# An antibody interface on azurin

Azurin from Methylobacillus flagellatus is a small copper protein that transfers electrons. The site addressed here by an antibody Fv was a patch rich in methionine and phenylalanine, bordered by polar loop residues and a helix bearing charged side chains.

Target sequence: ASNCEVNVSAGDSMAFNTRSIDIPKSCKEFTVNFAHTGTASKAGMGHNWVLARSADVNDLAKAGVEAGIDKNFIPPNDPRVLAYTPLVGGGEKTSVTFKPSILKDGESYSFYCSFAFHSFMMRGTVKLVD

Starting antibody: VH: QVQLQESGPGLVKPSETLSLTCTVSGFSVSYYFLHWVRQAPGKGLEWLGVILGGRLAIYNTPFTSRLTISVDTSKNQFSLKLSSVTAADTAVYYCARLYFLHLLHWGQGTLVTVSS VL: EIVLTQSPDFQSVTPKEKVTITCRASQSFKKYLHWYQQKPDQSPKLLIKHVSTLESGIPSRFSGSGSGTDFTLTINSLEAEDAATYYCQQGLEITPTFGQGTKLEIK

Computed backbone of the complex, before any changes:
């Protein structure tokens, strides 16, 4: 149970507290608890946690800018978005739960912040582990 | 409230390095995307580069070999250095902040003349 | 890279005249086209954001419209103080691009 969840955070310095997340293959569900540890507003320094194949991140981030803040900078109904949290501002928390079975062995996965242009600096790896 | 102010020498000799500082108030240089834009006399706006969150700089292609943008977080300033200048680099130089997604908030501008 | 082409480059105008300036983009987008006004010896001043939203303090004679690749700035009844150079700017990408400018002068 506790190894099927992780605490991830990011603050006003535009950096996640980790560069990688290992998801045990034994997890039927996996939960990411996300916290914004800064003080800045969602509109100016919003953060979230978005899961996608690594090859899709740049195109998704660009489509996200076009989608706008009202859509959490995430293109609506895009199947390349595997899981996501809403955007949060300083002091706020959120979470997402998904099934690790959506991830395939041998594929490369990443997490990133979708807020406009943050993915240039805010991304990390996700992999399934034994 | 939010202010950006360019400073630096108004005259630079050819082949030397043009060095400018933008002093900001009302926000932290580490929290935003900060741009340099210039305008030659009688010409349009030319984007030079941006520094993201005080860490990652992206430069306009013609300037990649001559331009450095950097940040001093302790002074809340960011800077431009342009090496090997010629008369073609004479311009008004503006610093600007990316605000609310895609808006630019401009400094007052400072004229730099490249002349012997 | 998104290239913005304005038309016209220059226009001599008369007070009270309706003036239209166009900005054509090399790629289609919806929201992040902005207009700036620049008077001599001044920095650019934001006039219209997000295609059609007037910035606070901007007179209602200014309006913006457009979508896709074609965007328009309109001055409905020109005032002498509107003599300036106007620039469009795209904000969709981290590397902004500007139109080449449209200079309006009073006849």
């Amino acid at each position: 149970a506790s190894n099927c969840e992780v605490n991830v955070s990011a603050g006003d310095s535009m950096a996640f507290n980790t560069r990688s997340i290992d998801i045990p293959k034994s997890c039927k569900e996996f939960t990411v608890n996300f916290a914004h540890t800064g003080t800045a507003s969602k509109a100016g320094m919003g953060h979230n946690w978005v899961l996608a194949r690594s090859a899709d991140v740049n195109d998704l981030a660009k489509a996200g800018v076009e989608a706008g803040i009202d859509k959490n900078f995430i293109p609506p109904n895009d199947p390349r978005v595997l899981a996501y949290t809403p955007l949060v501002g300083g002091g706020e928390k959120t979470s997402v739960t998904f099934k690790p079975s959506i991830l395939k062995d041998g594929e490369s996965y990443s997490f990133y912040c979708s807020f406009a242009f943050h993915s240039f600096m805010m991304r990390g790896t996700v992999k399934l582990v034994d | 409230q939010v202010q950006l102010q360019e400073s630096g020498p108004g005259l630079v000799k050819p082949s030397e390095t043009l060095s400018l500082t933008c002093t900001v108030s009302g926000f932290s240089v580490s929290y935003y995307f900060l741009h340099w834009v210039r305008q030659a006399p009688g010409k349009g706006l030319e984007w030079l580069g941006v520094i993201l969150g005080g860490r990652l700089a992206i430069y306009n292609t013609p300037f990649t070999s001559r331009l450095t943008i950097s940040v001093d977080t302790s002074k809340n300033q960011f800077s431009l250095k342009l090496s090997s200048v010629t008369a073609a680099d004479t311009a008004v130089y503006y610093c600007a902040r990316l605000y609310f997604l895609h808006l630019l908030h401009w400094g007052q501008g400072t004229l730099v003349t490249v002349s012997s | 890279e998104i290239v913005l082409t304005q038309s016209p480059d220059f226009q001599s105008v008369t007070p009270k005249e309706k003036v239209t300036i166009t900005c054509r983009a090399s790629q289609s987008f919806k929201k992040y086209l902005h207009w700036y006004q620049q008077k001599p010896d001044q920095s650019p001043k934001l006039l219209i954001k997000h295609v059609s939203t007037l910035e606070s303090g901007i007179p209602s004679r200014f309006s913006g419209s457009g979508s896709g690749t074609d965007f328009t700035l309109t001055i409905n009844s020109l005032e002498a103080e509107d003599a300036a150079t106007y620039y469009c700017q795209q904000g969709l990408e981290i590397t902004p691009t500007f139109g080449q400018g449209t200079k309006l002068e009073i006849k």

All structures and binding outcomes described here were computed, not measured. The prefixes H: and L: mark the antibody's heavy and light chains, unprefixed residues belong to azurin, and numbering is sequential along each chain.

Initially, the heavy chain covered Met14, Phe117, Phe120 and Met121, while the light chain met the helix at Lys62, Val65 and Glu66. Each variant was compared with the parent sequence, the best design up to that point.

## CDR-H3 and its neighbouring loops

The CDR-H3 edit H:H102F was predicted to improve binding and was carried forward. Neither histidine nor phenylalanine made a lasting contact with azurin, so the effect was probably indirect. Elsewhere, H:Tyr32 gained packing against Met45 and H:Arg55 against Met121, while L:Lys30 lost its backbone hydrogen bond to Glu66.

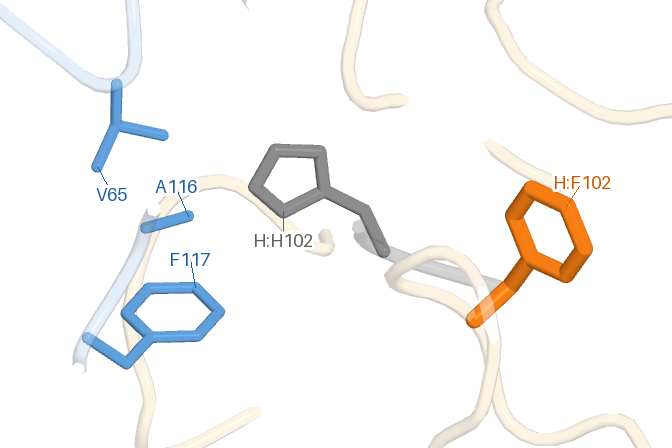
H:H102F, with the old side chain gray, the new one orange, and azurin's Val65, Ala116 and Phe117 blue. The close-ups each come from a single predicted structure, whose polar contacts are dashed; some don't hold up in repeat predictions, and the text doesn't count them.

H:F100H/L:Y32V gave a better predicted binder, which became the parent sequence. H:His100 kept the phenylalanine's contact with Ala43, though not Gly44, and added a hydrogen bond to the Ala43 backbone. In CDR-L1, the compact valine gave up tyrosine's hydrogen bond to Val65 but lay against both Val65 and Glu66. Neither edit could be credited separately.

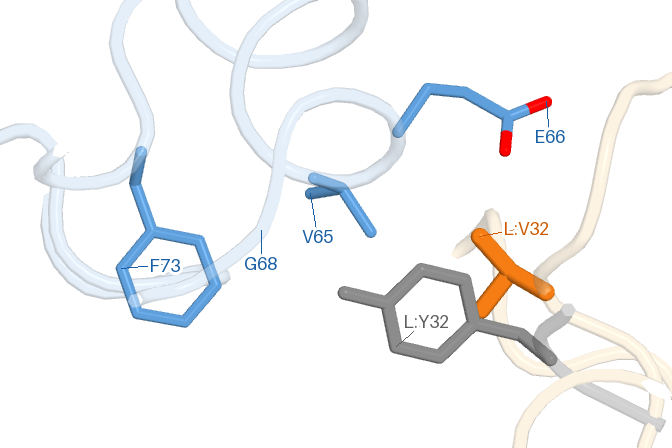
L:Y32V with Val65, Glu66, Gly68 and Phe73.

H:Y32H/H:H100G/L:V32Y/L:L92V was predicted to impair binding and was dropped. The heavy-chain edits gave up Met45 packing and the Ala43 hydrogen bond. Although L:Tyr32 again bonded to Val65, L:Val92 in CDR-L3 no longer reached Lys62 or Val65, and the salt bridge from L:Glu93 to Lys62 disappeared.

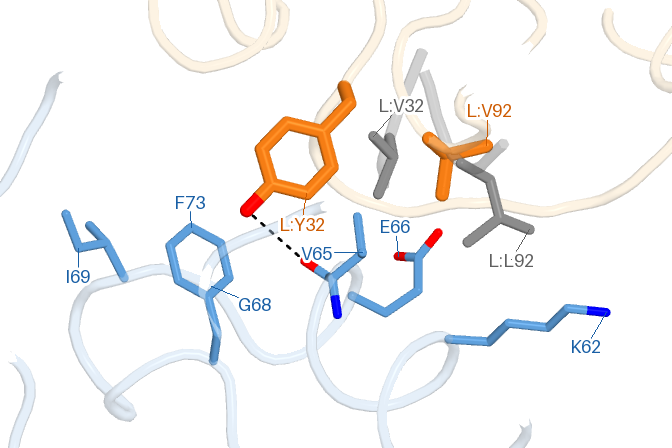
L:V32Y/L:L92V with Lys62, Val65 and Glu66.

With H:Y31N/H:H100G/L:V32Y/L:G91A, predicted binding was essentially unchanged, and the parent sequence stood. H:Asn31 in CDR-H1 bonded to the Asp12 backbone, and L:Tyr32 to those of Val65 and Gly68. These gains may have offset the hydrogen bonds lost at H:100 and H:Arg55. L:Ala91, like the glycine before it, only grazed the target.

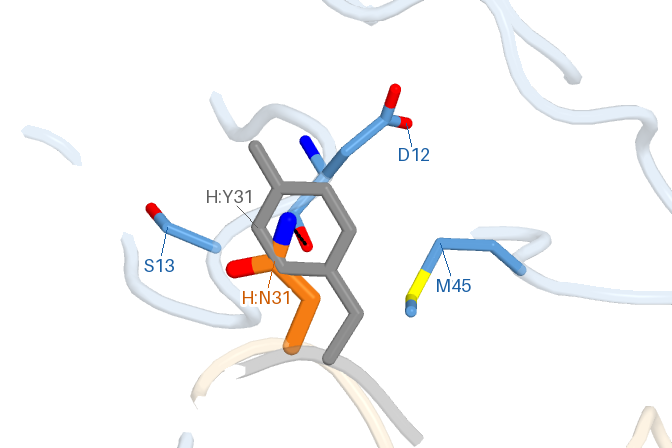
H:Y31N with Asp12, Ser13 and Met45.

H:Y31N/H:Y32H/H:L56I/H:H100G produced a slightly better predicted binder, and all four edits were retained. H:Asn31 kept Asp12 but released Ser13, while H:His32 and H:Gly100 made only glancing contacts. In CDR-H2, isoleucine met Met121 as leucine had, now joined by H:Phe33. The edited residues mostly lost contact, leaving the small gain without a clear explanation.

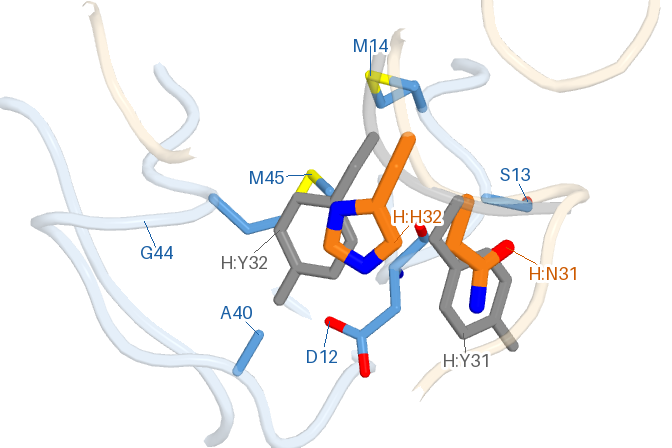
H:Y31N/H:Y32H with Asp12, Ser13, Met14 and Met45.

## Around Phe120 and Met121

In CDR-L3, L:I94F was predicted to impair binding. The ring met Phe117 and Phe120 just as isoleucine had, but H:Phe33 lost Met121. A branched aliphatic side chain may have fitted these aromatic residues better than another rigid ring, and isoleucine was kept.

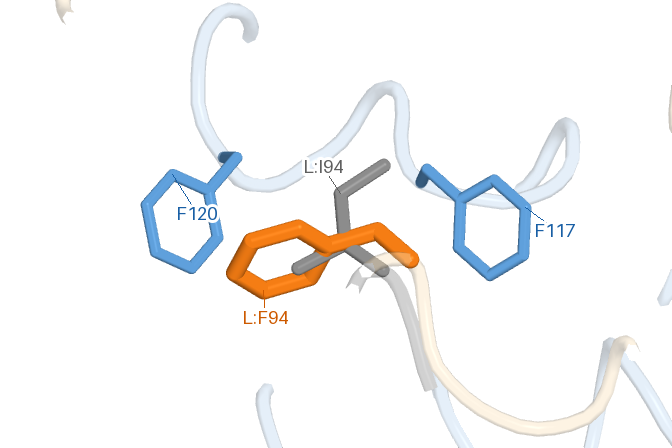
L:I94F with Phe117 and Phe120.

The reversion H:I56L made no appreciable difference to predicted binding and was not adopted. Leucine only brushed Phe120 and Met121, whereas isoleucine had packed against the latter, and H:Arg55 regained a hydrogen bond to the Met14 backbone. Either isomer appeared acceptable.

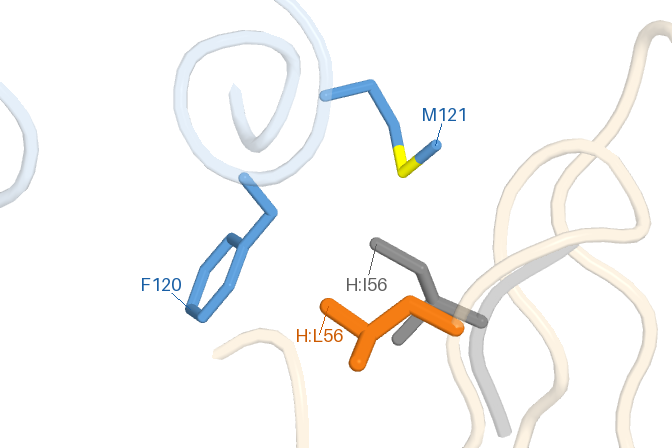
H:I56L with Phe120 and Met121.

At the adjacent position, H:R55Y yielded a poorer predicted binder. Tyrosine preserved the Met121 packing but not arginine's hydrogen bond to the Ser13 backbone. Arginine, which was retained, probably suited this boundary because its flexible stem can lie along methionine while its tip reaches polar atoms.

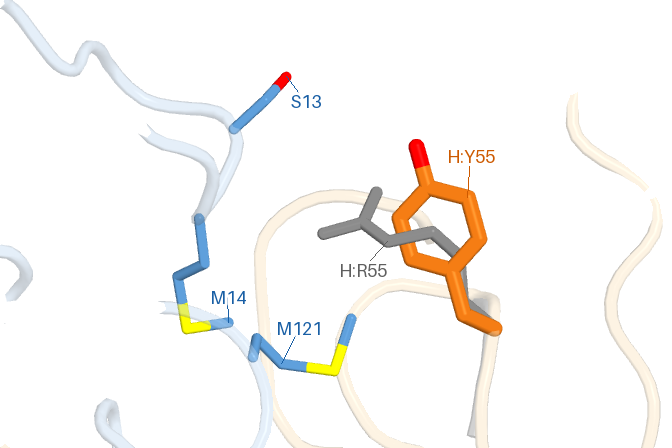
H:R55Y with Ser13, Met14 and Met121.

H:R55F was likewise predicted to impair binding and was discarded. Phenylalanine touched Met121 but had no side-chain donor for Ser13. H:Leu52 and H:Ile56 also lost Met121, and H:Ile58 lost Phe120, suggesting that the ring unsettled the surrounding loop.

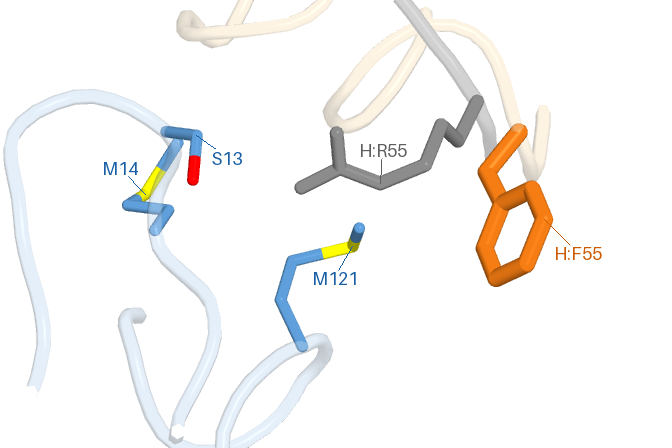
H:R55F with Ser13, Met14 and Met121.

## The central patch and its rim

The variant H:I56Y/H:Y99N/L:L92F/L:I94M was a poorer predicted binder and was set aside. H:Tyr56 met Phe120 instead of Met121, and the shorter H:Asn99 scarcely reached Gly44. Both new light-chain residues kept their predecessors' partners, although the Lys62 salt bridge was lost. No single edit could be blamed.

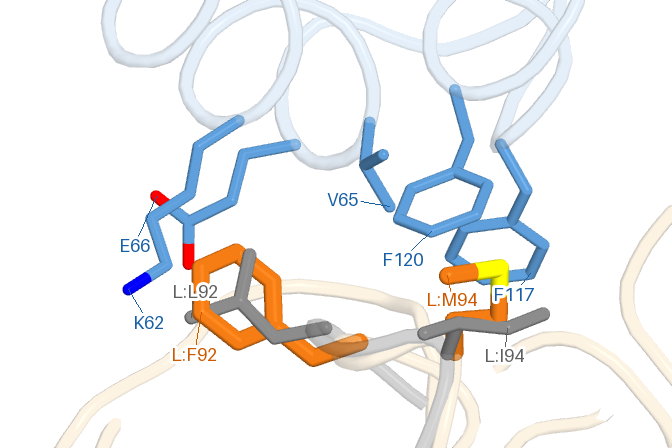
L:L92F/L:I94M with Lys62, Val65, Glu66, Phe117 and Phe120.

H:N31Y/H:G100F/H:F102Q/L:G91A left predicted binding about level, so the parent sequence remained. The restored rings added packing at Ser13, Ala43 and Gly44, perhaps balancing contacts lost by H:Phe33, H:Tyr99 and L:Val32. H:Gln102 made no stable target contact, and phenylalanine there appeared dispensable in this combination.

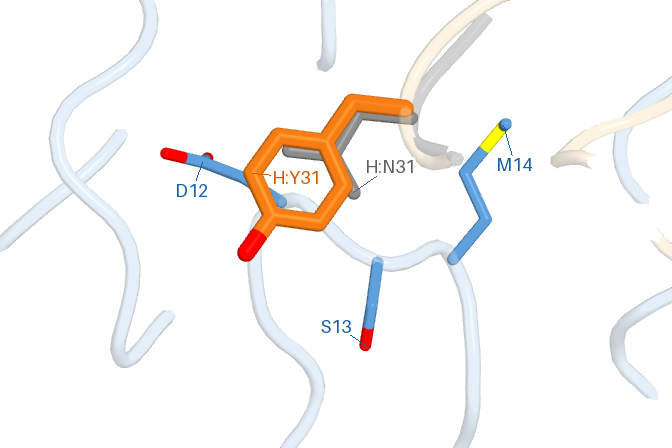
H:N31Y with Asp12, Ser13 and Met14.

H:F33W/H:Y99E/H:G100F/L:F29I was predicted to impair binding severely and was rejected. In CDR-H1, H:Phe33 had nestled among Met14, Phe117, His118 and Met121, whereas the larger tryptophan met only Phe117 and Phe120. H:Glu99 and L:Ile29 had no persistent partners, and H:Phe100 lay against Ile69, Phe73 and Phe115. Disturbed central packing was a plausible cause, though the tryptophan was not tested alone.

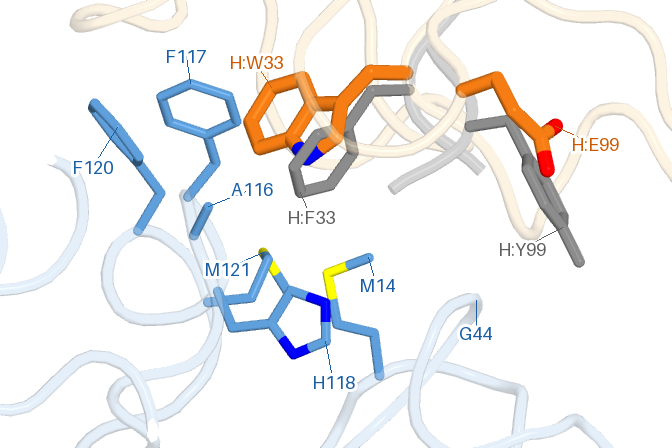
H:F33W/H:Y99E with Met14, Gly44, Phe117, His118, Phe120 and Met121.

## The Val65 helix and the CDR-H2 flank

Pairing L:G91A/L:L92V in CDR-L3 gave a poorer predicted binder, which was not kept. Alanine remained at the margin of Val65 and Phe117, while valine held Glu66 but lost leucine's reach to Lys62 and Val65. Since L:G91A had appeared in two neutral variants and L:L92V in a poorer one, valine was the likelier cause.

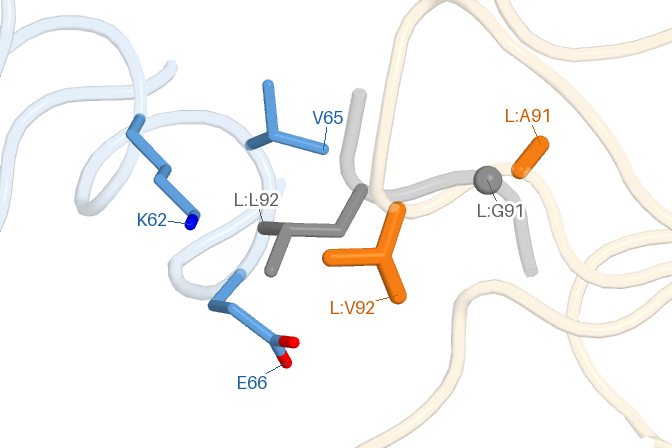
L:G91A/L:L92V with Lys62, Val65 and Glu66.

H:I56L/L:V32Y was predicted to impair binding, leaving the parent sequence in place. Leucine lost Met121, and tyrosine traded Glu66 packing for a hydrogen bond to the Val65 backbone. H:I56L alone had been neutral, which pointed to the bulkier tyrosine, although an earlier combination had tolerated it.

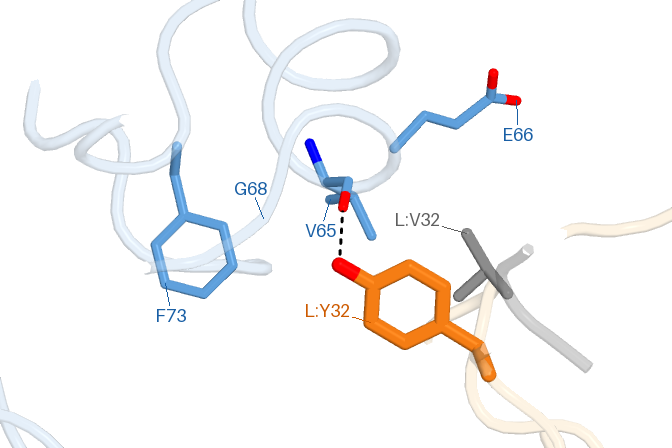
L:V32Y with Val65, Glu66, Gly68 and Phe73.

Within CDR-H2, H:G53V made a poorer predicted binder. Glycine had skimmed Met14 and Met121, but valine found no regular partner, and neighbouring H:Leu52 lost Phe120 and Met121. The loop may have depended on the small size or backbone freedom of glycine, which stayed.

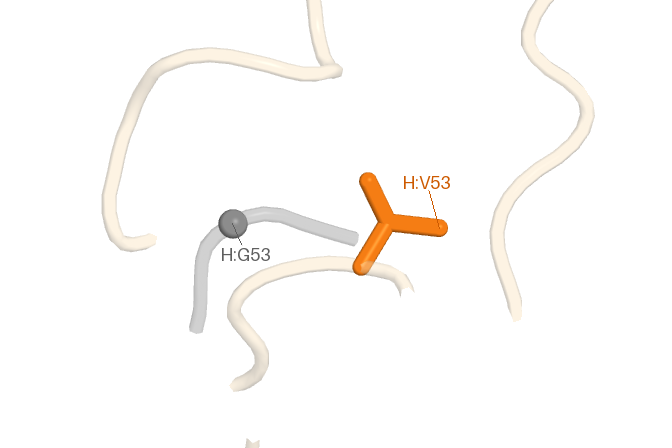
H:G53V, with the old binder laid onto the new pose and no target residue close enough to be drawn.

H:R55W was predicted to impair binding and was also dropped. Tryptophan kept Met121, lost the Ser13 hydrogen bond and loosened the neighbouring CDR-H2 contacts, much as phenylalanine had. Because a neutral variant had also lacked that bond, arginine's flexibility or charge probably mattered as well.

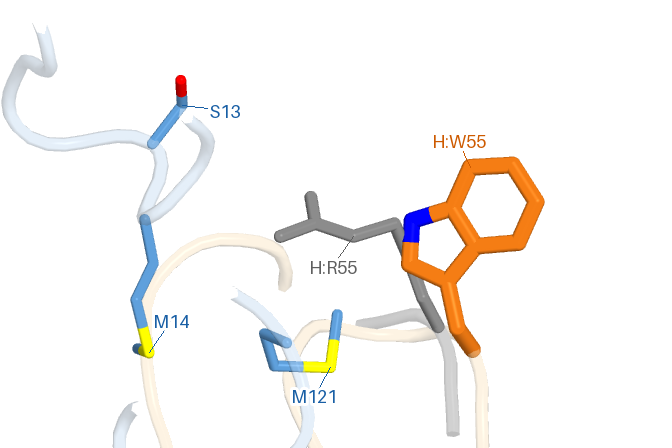
H:R55W with Ser13, Met14 and Met121.

After L:L92K, predicted binding was much the same, and leucine was retained. Lysine packed only against Glu66, giving up Lys62 and Val65 as valine had, so those losses alone could not explain the valine variants. A long, flexible, positive side chain may have suited the acidic Glu66 better, although no salt bridge appeared.

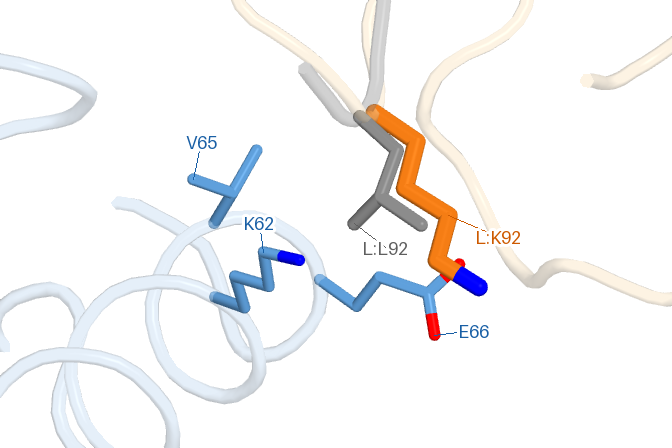
L:L92K with Lys62, Val65 and Glu66.

H:H32V/L:V32F resulted in a poorer predicted binder and was not adopted. H:Val32 remained peripheral, and L:Phe32 met Val65 and Glu66 as valine had, so local contacts explained little. Packing was lost farther away, at Ala116, Phe120 and Met121, possibly reflecting a shift of the whole antibody.

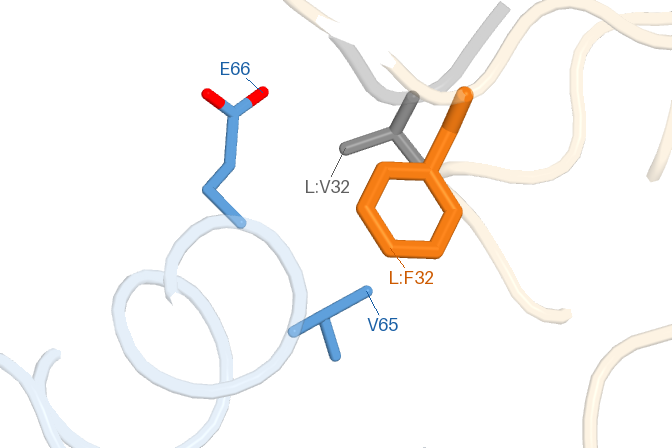
L:V32F with Val65 and Glu66.

## The interface as a whole

The best design carried H:Y31N/H:Y32H/H:L56I/H:F100G/H:H102F/L:Y32V. It was a far better predicted binder than the starting antibody, and its interface was modelled with confidence.

Final sequence: VH: QVQLQESGPGLVKPSETLSLTCTVSGFSVSNHFLHWVRQAPGKGLEWLGVILGGRIAIYNTPFTSRLTISVDTSKNQFSLKLSSVTAADTAVYYCARLYGLFLLHWGQGTLVTVSS VL: EIVLTQSPDFQSVTPKEKVTITCRASQSFKKVLHWYQQKPDQSPKLLIKHVSTLESGIPSRFSGSGSGTDFTLTINSLEAEDAATYYCQQGLEITPTFGQGTKLEIK

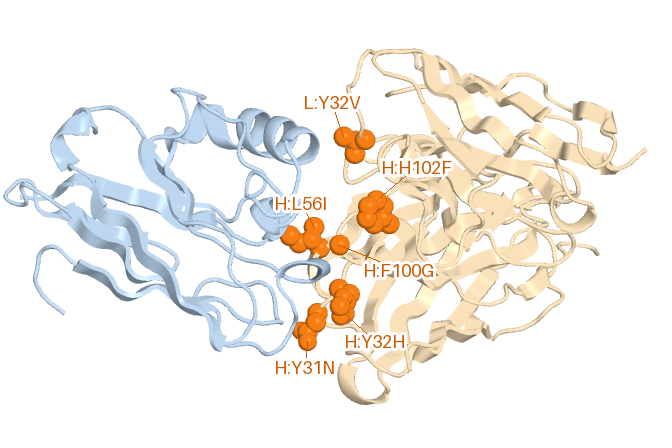
The final complex, with azurin pale blue, the antibody pale orange and side chains that differ from the start as orange spheres.

The predictions favored moderately sized hydrophobic side chains over azurin's central patch. H:Phe33 sat among Met14, Phe117, His118 and Met121, with aliphatic H:Leu52, H:Ile56, H:Ile58, H:Leu98 and L:Ile94 covering Phe117, Phe120 and Met121. Beside these, the preference was for glycine at H:53 and for arginine, with its flexible stem and polar tip, at H:55. Along the helix, the predictions favored a compact valine at L:32 and leucine or lysine at L:92, with L:Glu93 paired to Lys62. H:31 and H:100 appeared more permissive.

The clearest edits to avoid were aromatic rings at H:55, phenylalanine at L:94 and valine at H:53, each predicted to impair binding on its own. Tryptophan at H:33, valine at L:92 and rings at L:32 were also suspect, though only from combined edits. Overall, the predictions favored preserving the fit around Phe117, Phe120 and Met121 over adding bulk or peripheral hydrogen bonds.